# Shaping a minibinder against glia maturation factor

A phenylalanine one residue from the end of glia maturation factor lies against both helices of a 64-residue minibinder. Around it on the target are a second phenylalanine, a short strand and several charged side chains.

Target sequence: MSESLVVCEVDEDLVKKLRDFRFRKETNNAAIIMKIDKDKQLVILEEEHEDISPEDLKNELPERQPRFVVYSYKYQHDDGRVSYPLCFIFSSPVGCKPEQQMMYAGSKNKLVQTVELTKVFEIRNTEDLTEEWLREKLGFFR

Starting binder: SEEELAEMKAFLQELEEEFARDVASTRRNIEEGEDPGIIAELIAFLINHAQIIRNKRREIAEAQ

Predicted starting complex, target first:
């Protein structure tokens, strides 16, 4: 029996925060950054940003530690439409400790199911989180 | 509660409308000859989306 298979629970206060975030009516770029508390085996809130650009969001992510992000992005379509897609972003940088990568990867699906978001993206380098990248990914759902 | 059930039903409607739009988008990408790897990714998104819808329908049925 392998003891390396860990699925972390989601902190109850964070669940409430995520639910409120999912149904928010505000039209700004907002983010929730989450991390795993290894000792409690729990996904917890790390930071909440009520107005943050993709560039600034990138700079908030550690380059050598994984993180989960839920990001509301004001998407201006080429035809002038504006939408506010909710994106789940798993930042899993190359060079993270293997046990961290395993714990985050093993817990990702539980968290995604909790937030019930349909746009789930992964980056392997924090520098990959750019507005161009995000617009490209979202553009396939035009 | 009655309020919780109404919220679940409203969310399900949003999920279903988004799914229909994403199916249409995937069809357009196929018709336009998009890269097969990208098409496979879009189909995987649809599969996950369908599972979320199925789960929400089950939750609503269990709450009634």
């Amino acid at each position: 029996m392998s003891e390396s298979l860990v699925v972390c629970e989601v902190d109850e206060d964070l669940v409430k925060k995520l639910r409120d975030f999912r149904f928010r009516k505000e039209t700004n770029n907002a983010a929730i950054i989450m991390k795993i508390d290894k000792d409690k085996q729990l996904v917890i809130l790390e930071e909440e940003h009520e107005d943050i650009s993709p560039e600034d969001l990138k700079n908030e992510l550690p380059e050598r530690q994984p993180r989960f992000v839920v990001y509301s992005y004001k998407y201006q379509h080429d035809d002038g439409r504006v939408s506010y897609p909710l994106c789940f972003i798993f930042s899993s940088p190359v060079g993270c400790k293997p046990e961290q990568q395993m714990m985050y990867a093993g817990s990702k699906n539980k968290l995604v199911q909790t937030v019930e978001l349909t746009k789930v993206f992964e980056i392997r380098n924090t520098e990959d989180l750019t507005e161009e990248w995000l617009r490209e990914k979202l553009g396939f759902f035009r | 509660s009655e309020e919780e059930l109404a919220e679940m039903k409203a969310f399900l409607q949003e999920l279903e409308e988004e799914f229909a739009r994403d199916v249409a988008s995937t069809r357009r990408n196929i018709e336009e000859g998009e890269d097969p790897g990208i098409i496979a990714e879009l189909i995987a998104f649809l599969i996950n989306h369908a599972q979320i819808i199925r789960n929400k329908r089950r939750e609503i049925a269990e709450a009634q």

Every structure and every effect on binding here is computed, not measured. Each mutant is built from and compared with the template, the best design so far. Replacements are always in the binder.

## 1. E59→K

Q: E59, in helix 2, sits near the like-charged E116 of the target. What does reversing its charge do?

A: Predicted binding is unchanged, and the template stays. Lysine only grazes E116, so this position is probably too peripheral to matter.

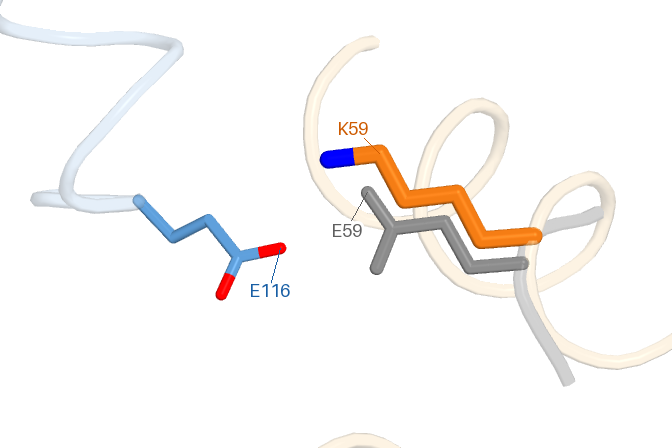
E59→K beside target E116, with the old side chain gray, the new one orange and the target blue. Here and below, any dashes link polar atoms that lie close in one sampled model; the text follows the consensus of the predictions, so the two can differ.

## 2. R28→A

Q: R28, in helix 1, hydrogen-bonds to the backbone of target R142, close to that residue's positive charge. How does alanine fare?

A: It is predicted to be tolerated, but is not kept. Alanine hardly reaches R142, and losing both a bond and a repulsion may even out.

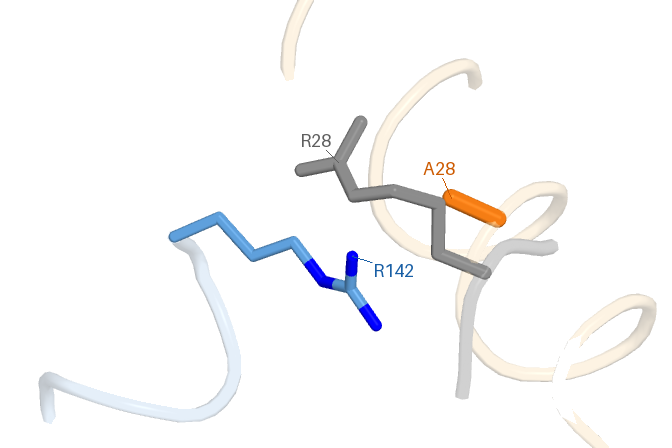
R28→A beside target R142.

## 3. F11→I and S25→A

Q: In helix 1, F11 rests against target R22 and E116, while S25 meets target F141 and hydrogen-bonds to the R142 backbone. What if both shrink?

A: Predicted affinity rises, and this mutant becomes the template. I11 lies against target R22 and F23, and A25 retains the F141 contact. Binder E7 and E14 gain salt bridges to target R19 and R22, respectively, while helix 2 loses some packing. Neither replacement can be credited alone.

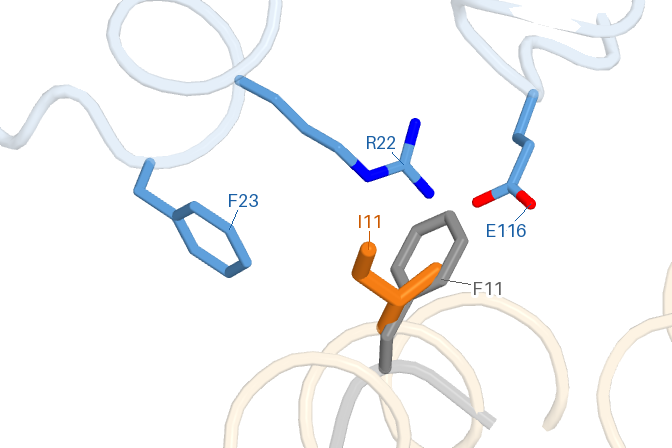
F11→I with target R22, F23 and E116.

## 4. L15→R and H49→Y

Q: L15, in helix 1, brushes target R22, E116 and T118, and H49, in helix 2, leans on T118. What follows from enlarging both?

A: Predicted affinity falls sharply, and the pair is dropped. No reliable bound arrangement emerges, so contacts cannot explain the loss. Crowding near T118 by either residue is one possibility.

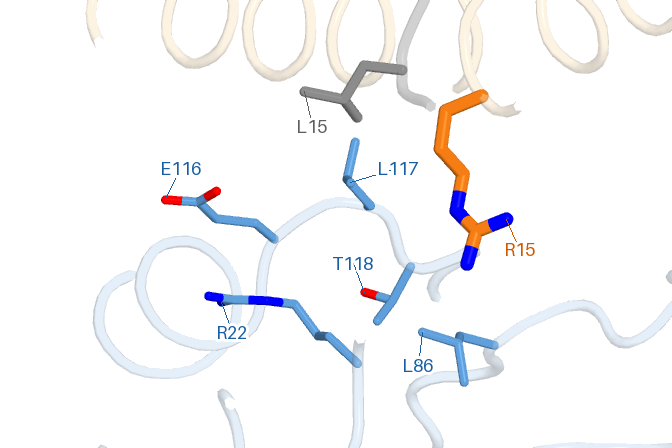
L15→R with target R22, E116, L117 and T118.

## 5. E41→W

Q: E41, in helix 2, makes only glancing contact with target K137. What does tryptophan do here?

A: It is predicted to boost binding and joins the template. W41 nestles against target F121, K137, F140 and F141. Its broad ring probably covers an aromatic patch that glutamate leaves unused.

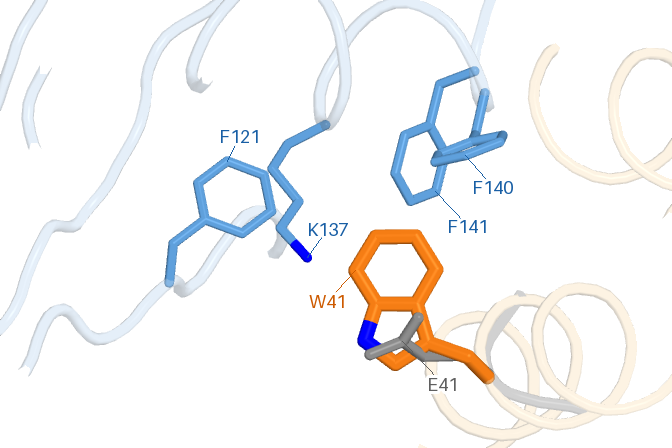
E41→W with target F121, K137, F140 and F141.

## 6. L15→M and F45→Y

Q: L15 skims target R22, E116 and T118, while F45, in helix 2, presses against target K119, F121 and F141. How do two conservative replacements fare?

A: Predicted binding is reduced, so neither is kept. M15 meets target E116 and L117. Y45 hydrogen-bonds to K119 but leaves F121, and binder E18 loses its hydrogen bond to target T118. The added hydroxyl may shift the fit, though methionine could also be responsible.

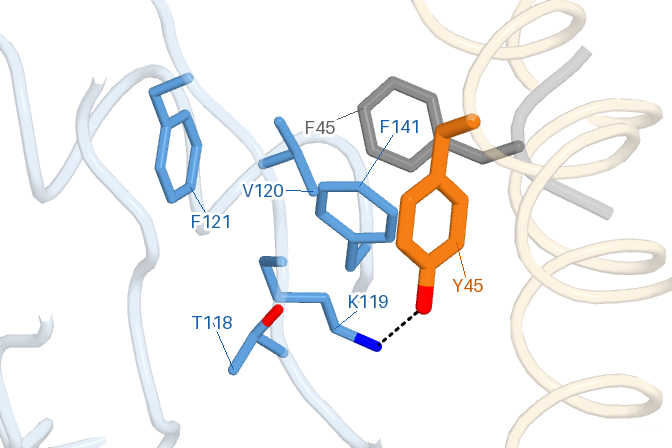
F45→Y with target K119, V120, F121 and F141.

## 7. L42→D

Q: L42, in helix 2, sits against target F140 and F141. What is the effect of aspartate?

A: It is predicted to be severely damaging, and leucine stays. The binder can no longer be placed with confidence, probably because burying a charge against these rings is costly.

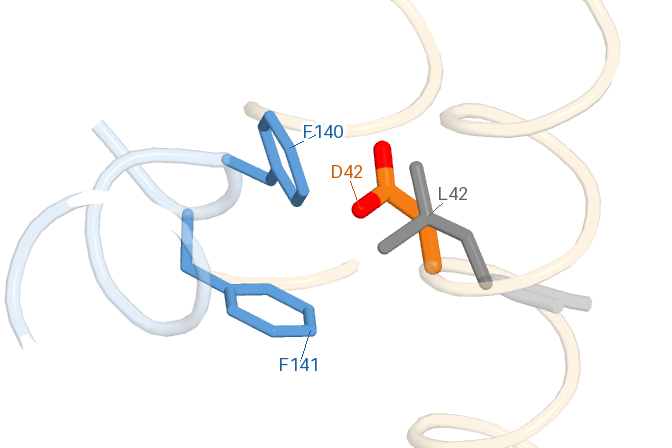
L42→D with target F140 and F141.

## 8. I11→F

Q: I11 contacts target R22 and F23. What happens when the original phenylalanine returns?

A: Predicted binding is improved, giving a template with F11, A25 and W41. F11 meets target R22 and E116. Binder N48 and N55 gain hydrogen bonds to target Q113, although binder E7 loses its contacts. The ring may seat the binder better, which suggests that isoleucine is not the source of mutant 3's gain.

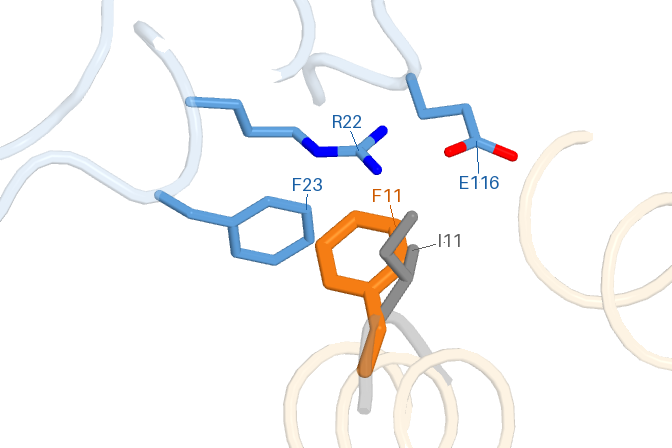
I11→F with target R22, F23 and E116.

## 9. E32→W

Q: E32, in helix 1, forms a salt bridge with target R142. What does tryptophan change?

A: Predicted affinity holds level, and E32 stays. W32 finds no lasting contact, so the salt bridge appears dispensable.

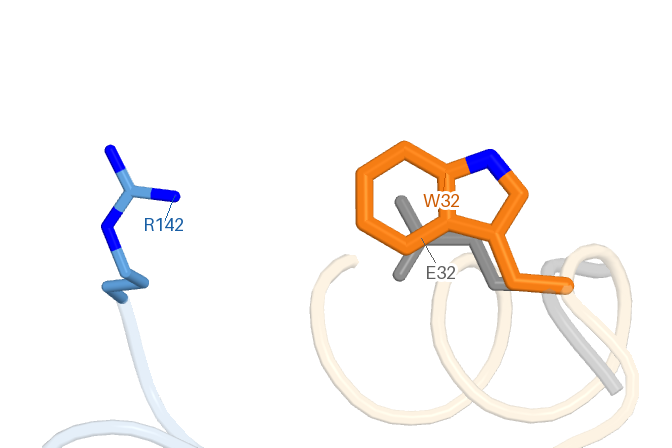
E32→W beside target R142.

## 10. F45→N

Q: F45 now lies across target K119, V120, F121 and F141. How does a small, polar asparagine compare?

A: Predicted affinity rises greatly, and N45 enters the template. Both N45 and binder W41 now hydrogen-bond to the V120 backbone, while binder E34 and L42 gain contact with target F140. A short amide probably satisfies the strand's backbone and lets its neighbours settle closer than a ring allows.

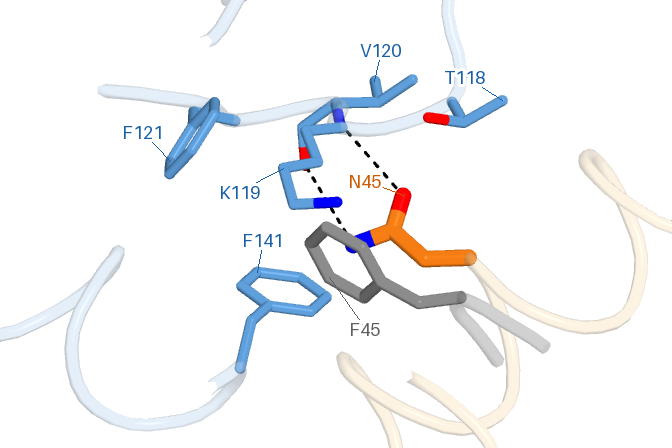
F45→N with target K119, V120, F121 and F141.

## 11. I52→K

Q: I52, in helix 2, rests on target E116 and L117. What does lysine do beside that glutamate?

A: It is predicted to diminish binding greatly and is discarded. K52 keeps both contacts and hydrogen-bonds to the backbone of target V112, but forms no salt bridge. Binder N48 loses its backbone hydrogen bond to target Q113. Partly burying an unpaired charge may be the main cost.

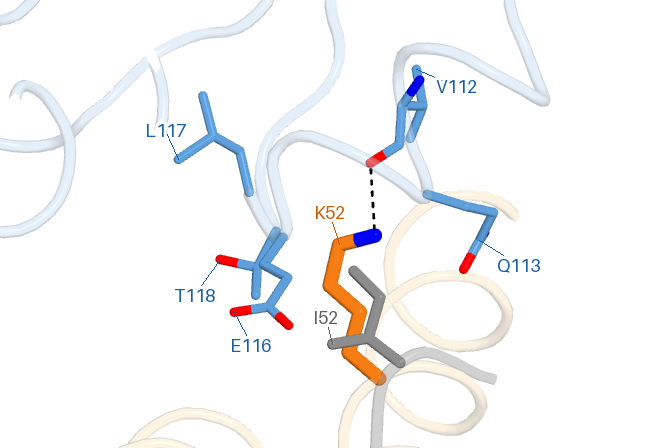
I52→K with target V112, Q113, E116 and L117.

## 12. D22→H

Q: D22, in helix 1, forms a salt bridge with target K119 and touches target F141. How does histidine fare?

A: Predicted binding is unchanged, and D22 remains. H22 keeps the F141 contact without the bridge, perhaps because binder E18 also pairs with K119 and makes it redundant.

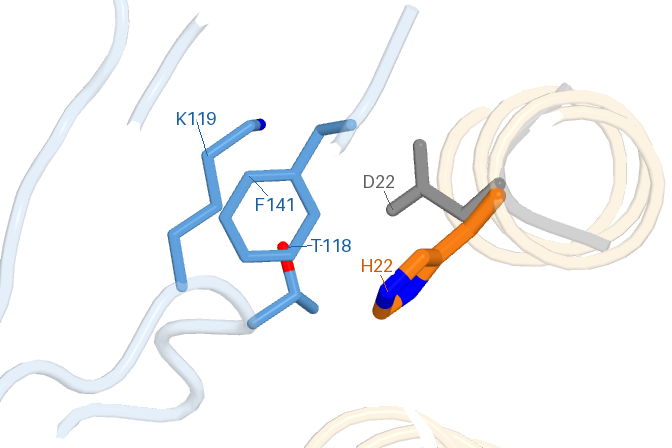
D22→H with target T118, K119 and F141.

## 13. E34→W

Q: E34, in the binder's loop, touches target F140. What comes of an aromatic side chain here?

A: It is predicted to be tolerated, and the template stands. W34 touches the same ring and finds no new partner, which may explain the lack of gain.

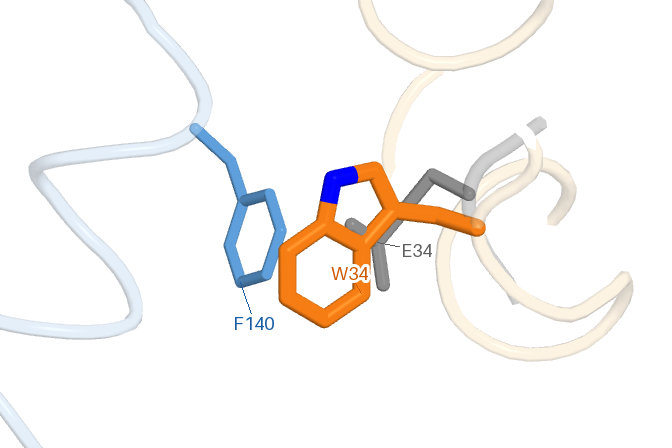
E34→W beside target F140.

## 14. N48→Y

Q: N48, in helix 2, hydrogen-bonds to target Q113 and the L117 backbone. What does tyrosine do?

A: Predicted affinity stays about level, so it is not adopted. Y48 lies against target N109, V112 and V120, and this packing may offset the lost bonds.

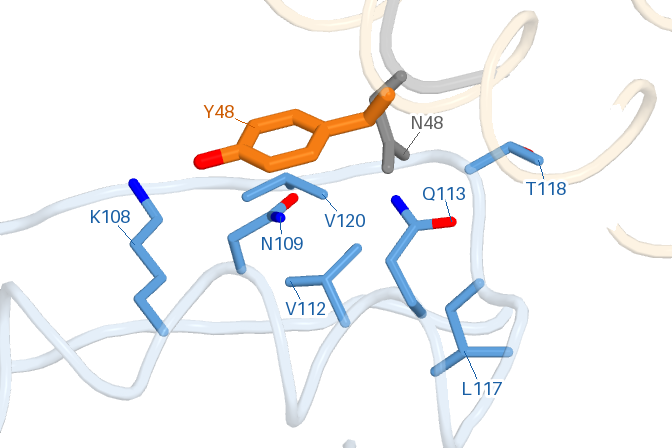
N48→Y with target N109, V112, Q113, L117 and V120.

## 15. N48→D

Q: What if the same N48, bonded to target Q113 and L117, becomes aspartate?

A: Predicted binding is again unchanged, and N48 stays. D48 keeps the backbone hydrogen bond to Q113 and meets target V112. The amide's own bonds seem optional.

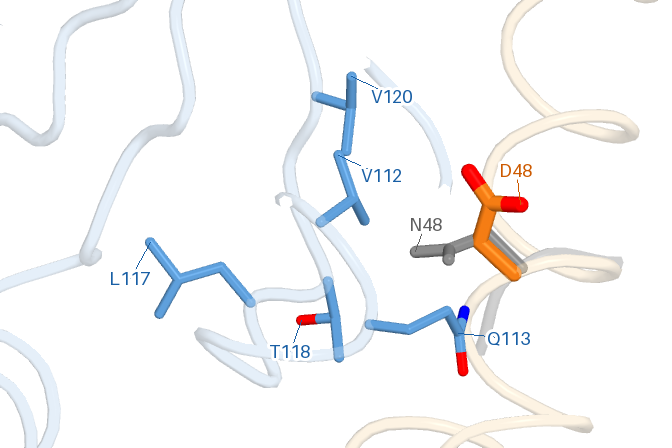
N48→D with target V112, Q113 and L117.

## 16. E34→V and I38→L

Q: E34 in the loop and I38 in helix 2 both touch target F140. How do valine and leucine compare?

A: The pair is predicted to be tolerated, but is not carried forward. Both still meet F140, and L38 also reaches target K137. This rim appears to accept varied side chains.

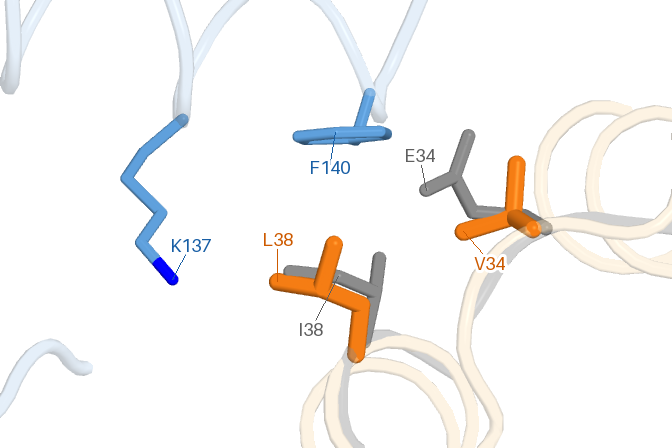
I38→L and E34→V with target K137 and F140.

## 17. D22→V

Q: D22 pairs with target K119 and contacts target F141. What does a nonpolar valine do?

A: Predicted affinity is about the same, and the template is retained. V22 still meets F141, but the salt bridge goes, as do hydrogen bonds from binder E18 and N29. New packing by binder A25 and N45 may compensate.

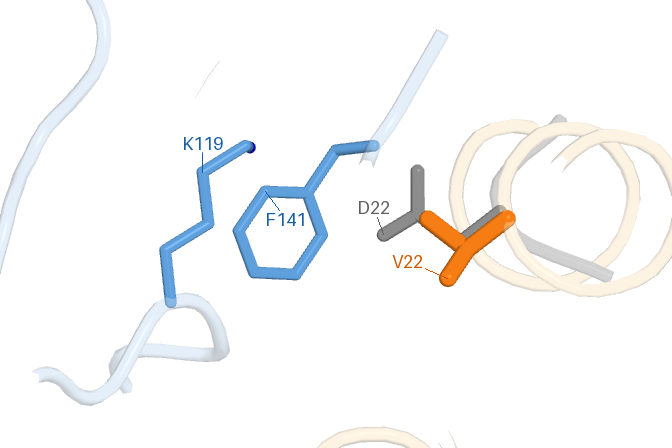
D22→V with target K119 and F141.

## What the target wants

The best design carries S25→A, E41→W and F45→N, and its predicted binding is far better than the starting binder's.

Final binder: SEEELAEMKAFLQELEEEFARDVAATRRNIEEGEDPGIIAWLIANLINHAQIIRNKRREIAEAQ

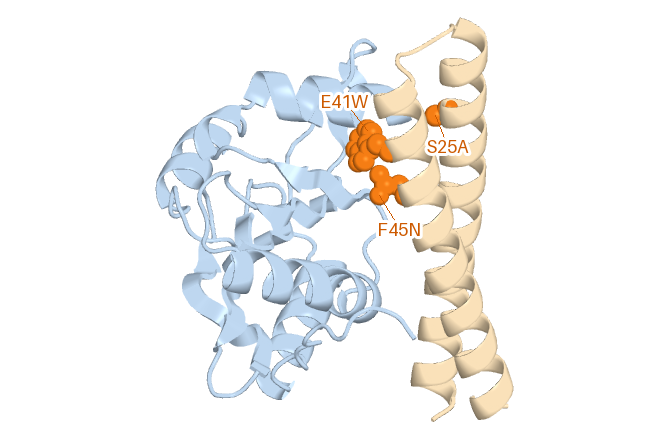
The final complex, with the target pale blue, the binder pale orange and side chains that differ from the start as orange spheres.

The predictions favor nonpolar cover for target F121, F140 and F141, supplied by tryptophan at binder position 41 and leucine at 42. Alanine at 25 fits alongside, though it is never tested alone. At 45 they favor a small amide that bonds to the backbone of target V120 over an aromatic ring. Near target E116, they prefer phenylalanine to isoleucine at 11, and isoleucine to lysine at 52.

Binder positions 22, 28, 32, 34, 38, 48 and 59 accept the replacements tried without predicted gain. The changes to avoid are charges at the packed positions, as in L42→D and I52→K, and the pairs L15→R with H49→Y and L15→M with F45→Y.